Editing a minibinder against ATP synthase subunit delta

A phenylalanine stands out from a helix of the target, between two helices of a 90-residue minibinder. That target is ATP synthase subunit delta from Desulfofervidus auxilii. Every structure and outcome here is predicted by a model, and nobody has measured binding.

Target sequence: MIGIGIARRYATALFKVGLEDNKVEEYGKELKEITDFLEANKDLKSYLITPLFEKSLRKQVLETILEKANLSEIMKRFLTLLFDKKRLLYLKDIFNYYATLLDEYKGICRAELISAVSLTDDILEAIKARLKEVTGKKEVVLEIKEDPQLIGGVVTKIGDMVYDGSIRRQLNILKENLKRGEV

Starting binder: SREEIERRRRELKRQLQELINQMGEPVARYFRAQRRLPRAEENGDPEEVRELSEELEKLLAEIARLAVRAEVVLRELKEIKKEEKEEEER

A model of the two together, with the target as the first chain:
């Protein structure tokens, strides 16, 4: 809610800087790298975001990380701003929204597949081809998860839309809706 | 005594700075390995992927260990500040 709006504003601001610098992809990669690092090191993340500890020491730790990560000057300034404004806790949400902005800029459809079983490469390529056709996007990136507890075999998520059940059946339903002029 | 408390405080601050400095190399190695991993996956080199993944895990554990030690030093600094306040109020 409030955190989502804050994260979207920071992500949008960084994306606009990336457009001006012609580095939206570079800044996206850097943002992912530092986000993944902190998510993988929860004790360090907690140390940096908790105001219980001395700010000057926490800032020195952050600056050491940013320097040794060899991030661009813009990214180091952005992350330092987040720290100073006590917004570093939103970093994951900031990256997630930045990634959606970058996908839109590049014409990418990102879809999550959740399956009870492993899917063959042939099935995966058929799903990609169908999603390209339905969405009109230049490229489709599939993120695959296995969930043995899944009833119905496969779930496909595109943004907010969720399709549960057979992929072939769901793609046919989507195809029928598009033929009738439904979106 | 005041001299002993001040000397201990300076030593704890020095230890904290040293722990922060010690994080530098494992952090640098982490990001180098993290950046190499996609290339190793594209090249289809399963041994390199395994080695990088093991290195990443080892480096995260080392960084976490340094962070825990830094928190212990920070807690000791807080205890010294608390002792100073209690002595001043007497």

The phenylalanine is target F37, touched by Y30 and F31 of the binder's first helix and I63 of its second. The site extends to target E33 and K68 in one direction and F53 and L57 in the other. Each round edits the running best and is compared with it.

1. Q: What does F31->L do in the binder's first helix? A: The modelled interface deteriorates sharply. F31 rests against target E33, I34, F37 and A69, whereas with leucine the model cannot place the binder reliably. Leucine is also hydrophobic, but probably lacks the size and flat face to cover this patch. The starting design stays.

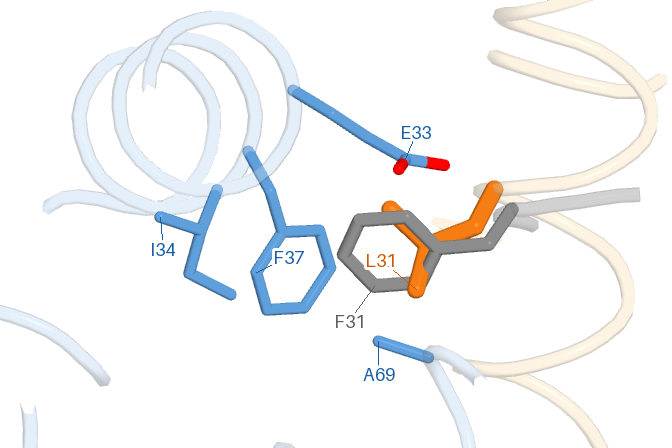
F31->L beside target E33, I34, F37 and A69, with the old side chain gray, the new one orange and target residues blue. In every panel, a dashed line is a polar contact in that particular model; the discussion ignores those that don't recur across predictions.

2. Q: How does K13->H, earlier in that helix, fare? A: Predicted affinity is higher. Neither lysine nor histidine keeps a steady hold on the target, so the contacts do not explain the gain. H13 joins the running best.

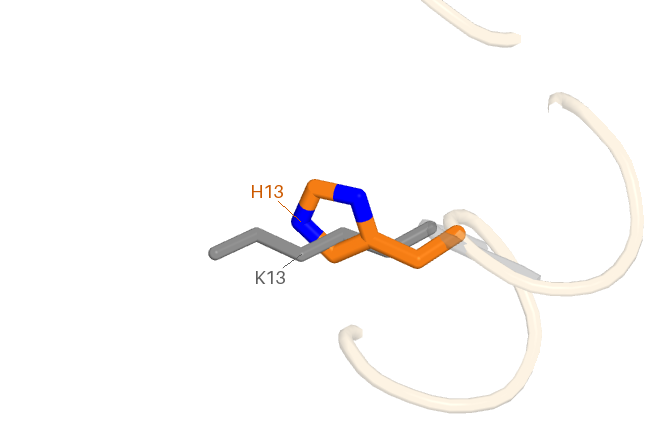
K13->H, with no target residue near enough to draw.

3. Q: What follows from Y30->Q in the first helix? A: The binder is much less likely to bind, by the model. Y30 leans on target F37, and the glutamine variant has no dependable placement. A flexible polar amide is presumably a poor substitute for one aromatic ring meeting another. Y30 is retained.

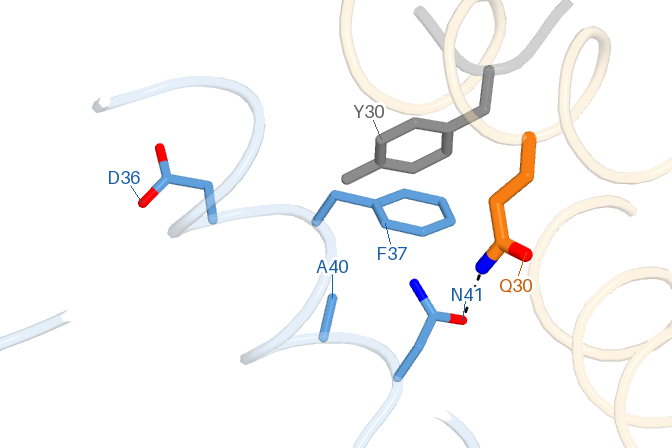
Y30->Q near target D36, F37, A40 and N41.

4. Q: What happens with A67->L and A70->L together in the second helix? A: The modelled interface improves, and both edits are carried forward. Neither alanine has a steady target contact, but L67 reaches target D43, L44 and Y47, and L70 also meets Y47. Elsewhere, binder Q34 gains a hydrogen bond to the backbone of target E33, and binder R75 settles against target F53. The longer nonpolar side chains plausibly fill space that alanine leaves empty, though neither edit can be credited alone.

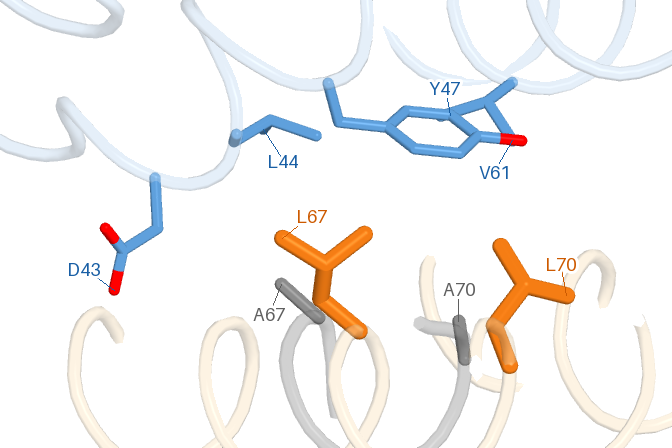
A67->L and A70->L with target D43, L44, Y47 and V61.

5. Q: And Y30->E? A: Predicted affinity is far lower, so the tyrosine stays. E30 still touches target F37 and adds a hydrogen bond to target N41, while binder V27 also reaches F37. However, binder Q34 loses target E33, and binder R75 loses target F53. As with glutamine, the likely cost is the missing ring, which a new hydrogen bond does not repay.

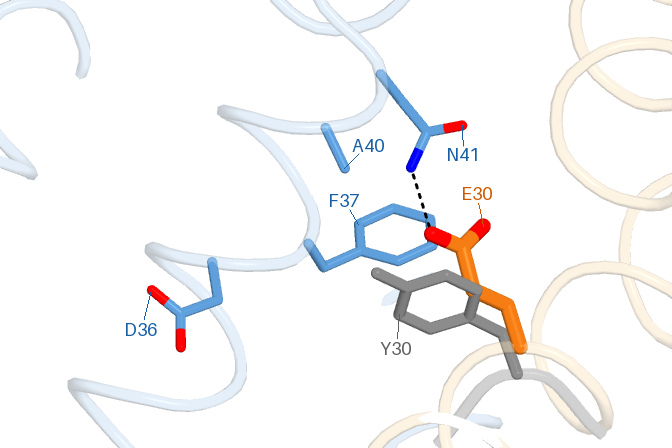
Y30->E alongside target D36, F37, A40 and N41.

6. Q: What comes of R35->W, further along the first helix? A: It is predicted to diminish binding greatly and is dropped. R35 lies against target E33, forms a salt bridge with it and donates a hydrogen bond to the backbone of target A69. With tryptophan, the model settles on no trustworthy arrangement. A rigid, neutral ring cannot pair with the glutamate's charge, which may account for the loss.

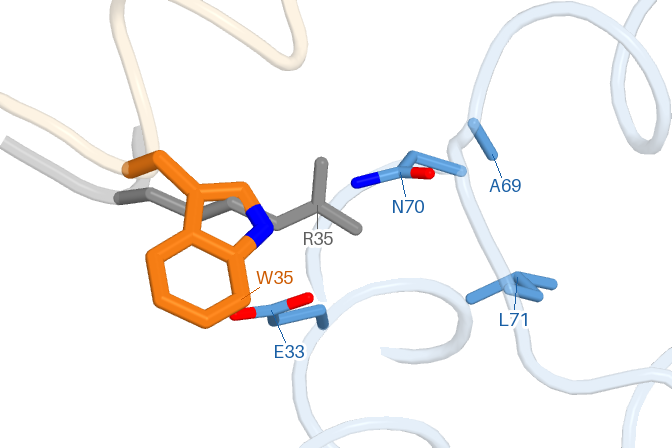
R35->W near target E33, A69, N70 and L71.

7. Q: How does the first helix respond to A28->Y? A: Predicted affinity is essentially unchanged. Alanine and tyrosine both sit against target K68, and the ring finds no additional partner. There seems to be room for bulk here but little reward for it. The running best keeps A28.

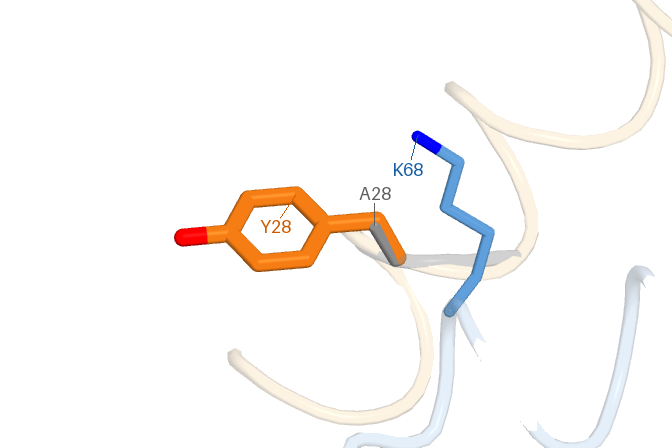
A28->Y next to target K68.

8. Q: What about R35->Y? A: The modelled interface deteriorates severely, and R35 is kept. Tyrosine only grazes target E33, without the salt bridge or the hydrogen bond to target A69. Binder Q34 also stops resting on E33, and distant binder K78 loses its hydrogen bond to the backbone of target L52. Both aromatic replacements suggest that this position depends on arginine's charge and reach.

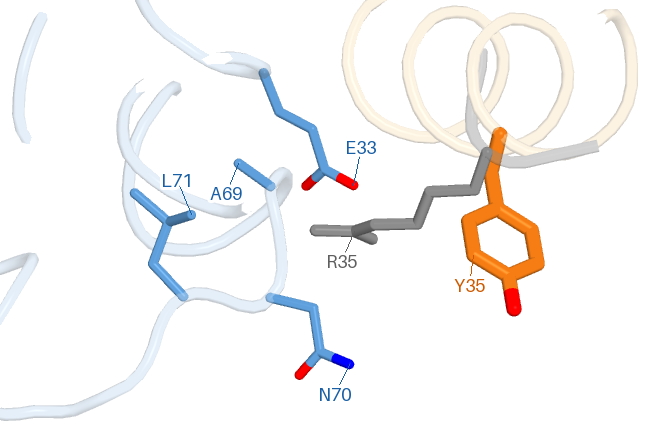
R35->Y beside target E33, A69, N70 and L71.

9. Q: What if Q17->R and Y30->Q are combined in the first helix? A: By the model, this variant is far less likely to bind, and neither edit is kept. Q17 brushes target Q60, while R17 has no steady partner. This time Q30 is placed against target F37, with a hydrogen bond to target N41. Binder V27 and F31 gain contacts with target F37 and I65 respectively, but binder Q34 and R75 lose theirs, much as with E30. Round 3 makes Y30->Q the likelier cause.

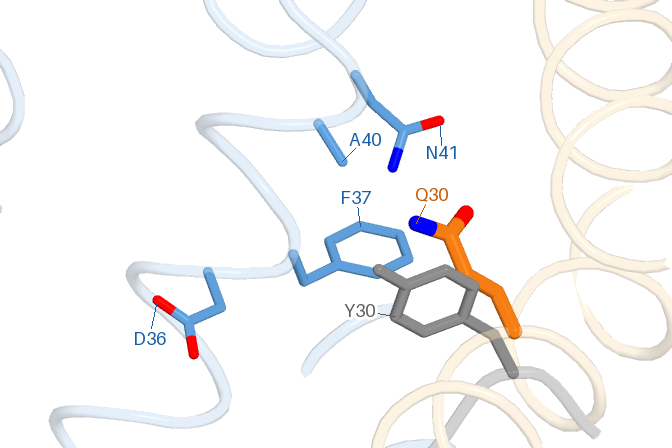
The Y30->Q edit of this pair, with target D36, F37, A40 and N41.

10. Q: Where does A28->K lead? A: The modelled interface holds about level. Alanine nestles against target K68, whereas lysine hardly reaches it. Neighboring positive charges might repel, but these flexible side chains can probably turn apart. A28 stays.

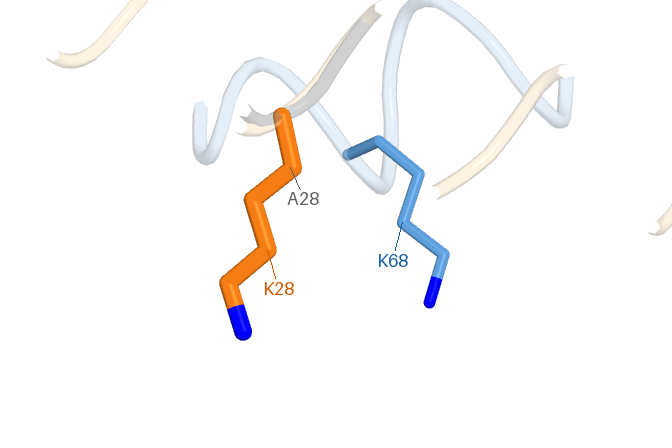
A28->K beside target K68.

11. Q: What is the effect of L74->I in the second helix? A: Predicted binding is much the same. Both isomers lie against target Y47, F53 and L57, although binder I20 loses touch with target V61 in the variant. The position appears to tolerate the change in branching, and the edit is not adopted.

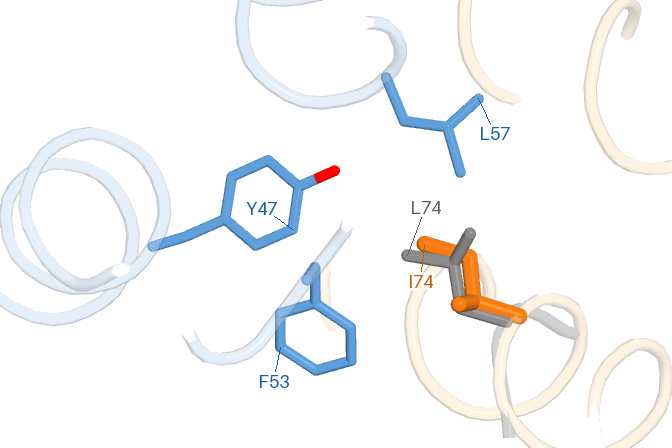
L74->I among target Y47, F53 and L57.

12. Q: How does F31->Q turn out? A: Predicted affinity is much lower. The phenylalanine's fit against target E33, I34, F37 and A69 gives way to a complex that the model cannot position with confidence. With both nonpolar leucine and polar glutamine faring badly, the large aromatic ring seems to be what counts. F31 remains.

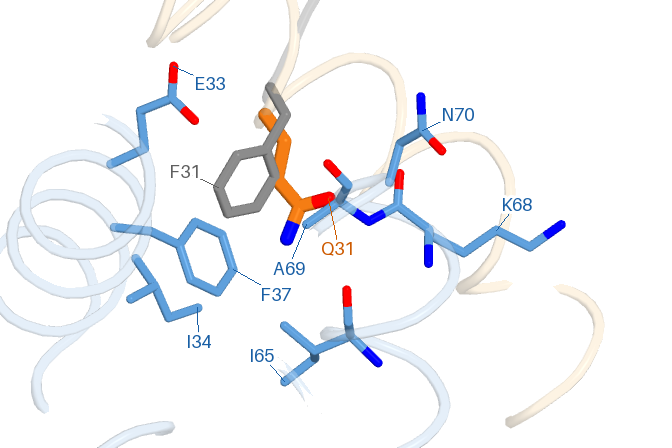
F31->Q laid onto the earlier design's pose, with nearby target residues including E33, I34, F37 and A69.

13. Q: What does L74->G bring? A: It is predicted to boost binding, and G74 enters the running best. Leucine contacts target Y47, F53 and L57, while glycine merely skims F53. The contacts do not explain the gain, and glycine usually destabilizes a helix. Removing bulk might let the surfaces settle together, which would fit the lack of change with equally large isoleucine, but that is conjecture.

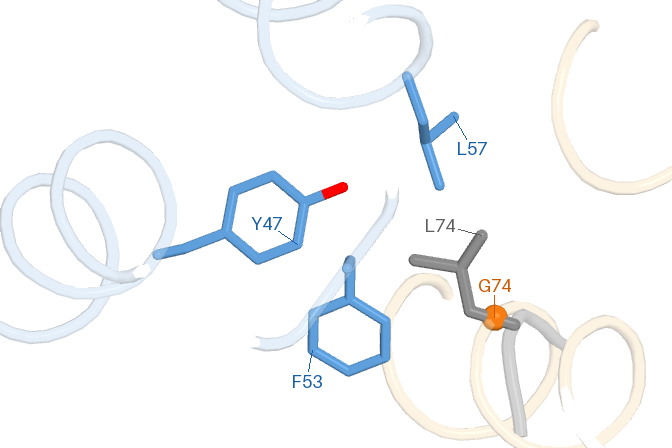
L74->G with target Y47, F53 and L57.

14. Q: What does Q17->R do on its own? A: The binder is about as likely to bind as before, by the model. A faint contact with target Q60 disappears and nothing steady replaces it. This supports the inference that Y30->Q drives the loss in round 9. Q17 is retained.

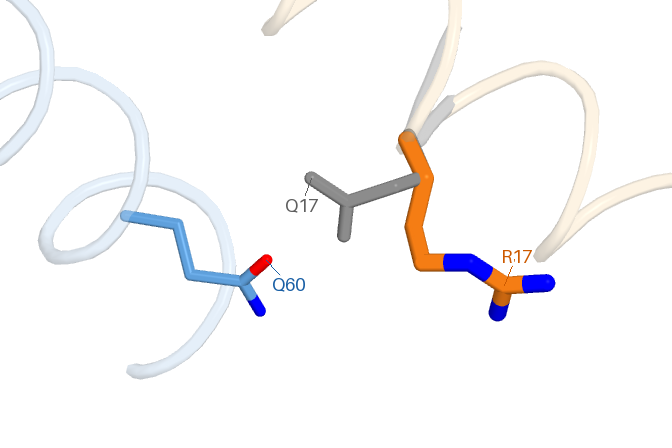
Q17->R near target Q60.

15. Q: How does A28->K behave now that G74 is present? A: Predicted affinity again shows no real shift. Lysine makes only glancing contact with target K68, where alanine sits snugly. A hydrogen bond appears between binder Q17 and target Q60, without evident benefit. The edit is set aside.

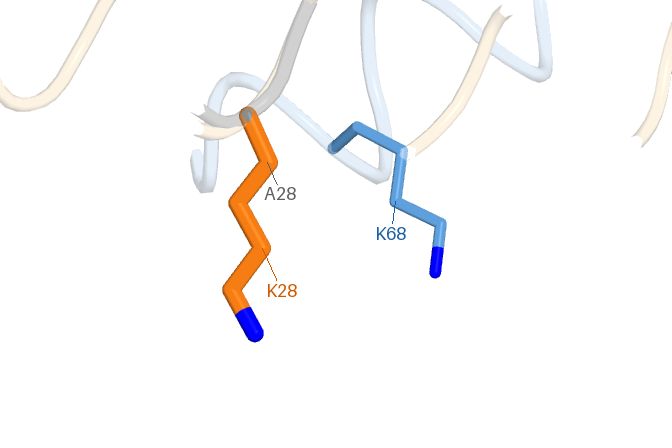
A28->K and target K68.

16. Q: What results from K78->I in the second helix? A: The modelled interface neither improves nor deteriorates appreciably. Lysine donates a hydrogen bond to the backbone of target L52, while isoleucine instead leans on target F53 in the same loop. The polar and nonpolar contacts may be roughly an even trade. K78 stays.

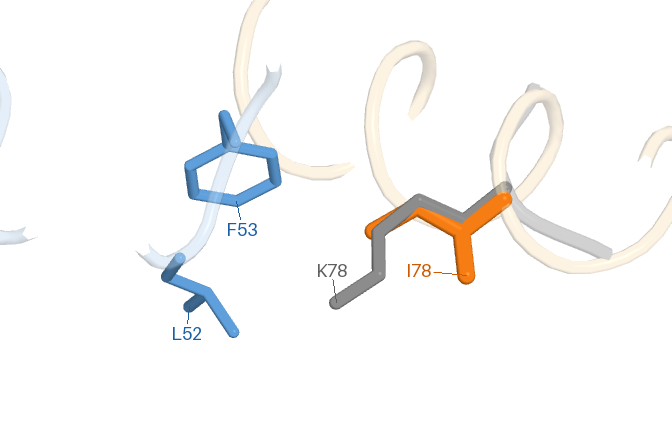
K78->I beside target L52 and F53.

The best design overall is that of round 13, carrying K13->H, A67->L, A70->L and L74->G. Its interface is confidently modelled, and its predicted affinity is far higher than the starting design's.

Final binder: SREEIERRRRELHRQLQELINQMGEPVARYFRAQRRLPRAEENGDPEEVRELSEELEKLLAEIARLLVRLEVVGRELKEIKKEEKEEEER

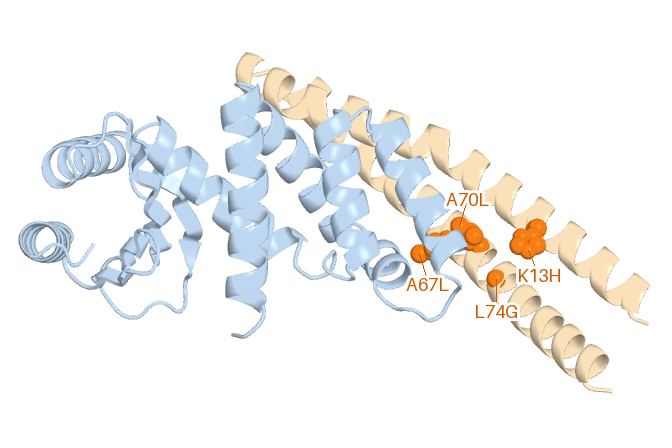
The final complex, with the target pale blue, the binder pale orange and side chains that differ from the start as orange spheres.

What does this target want from a binder? The predictions favor aromatic rings at binder positions 30 and 31, around target F37, and arginine at 35 to pair with target E33 and reach the backbone of target A69. Binder L16, I20, V27, L60 and I63 supply further nonpolar contact, though none is tested by an edit.

On the second helix, the predictions favor leucines at 67 and 70 as a pair, although only L67 keeps steady contact in the final model, against target D43, L44 and Y47. They also prefer glycine at 74 and histidine at 13, for reasons the contacts leave open. Binder positions 17, 28 and 78 tolerate the replacements tried. The edits to avoid, by the model, are those that trade the rings at 30 or 31 for smaller side chains, or the charged arginine at 35 for an aromatic one.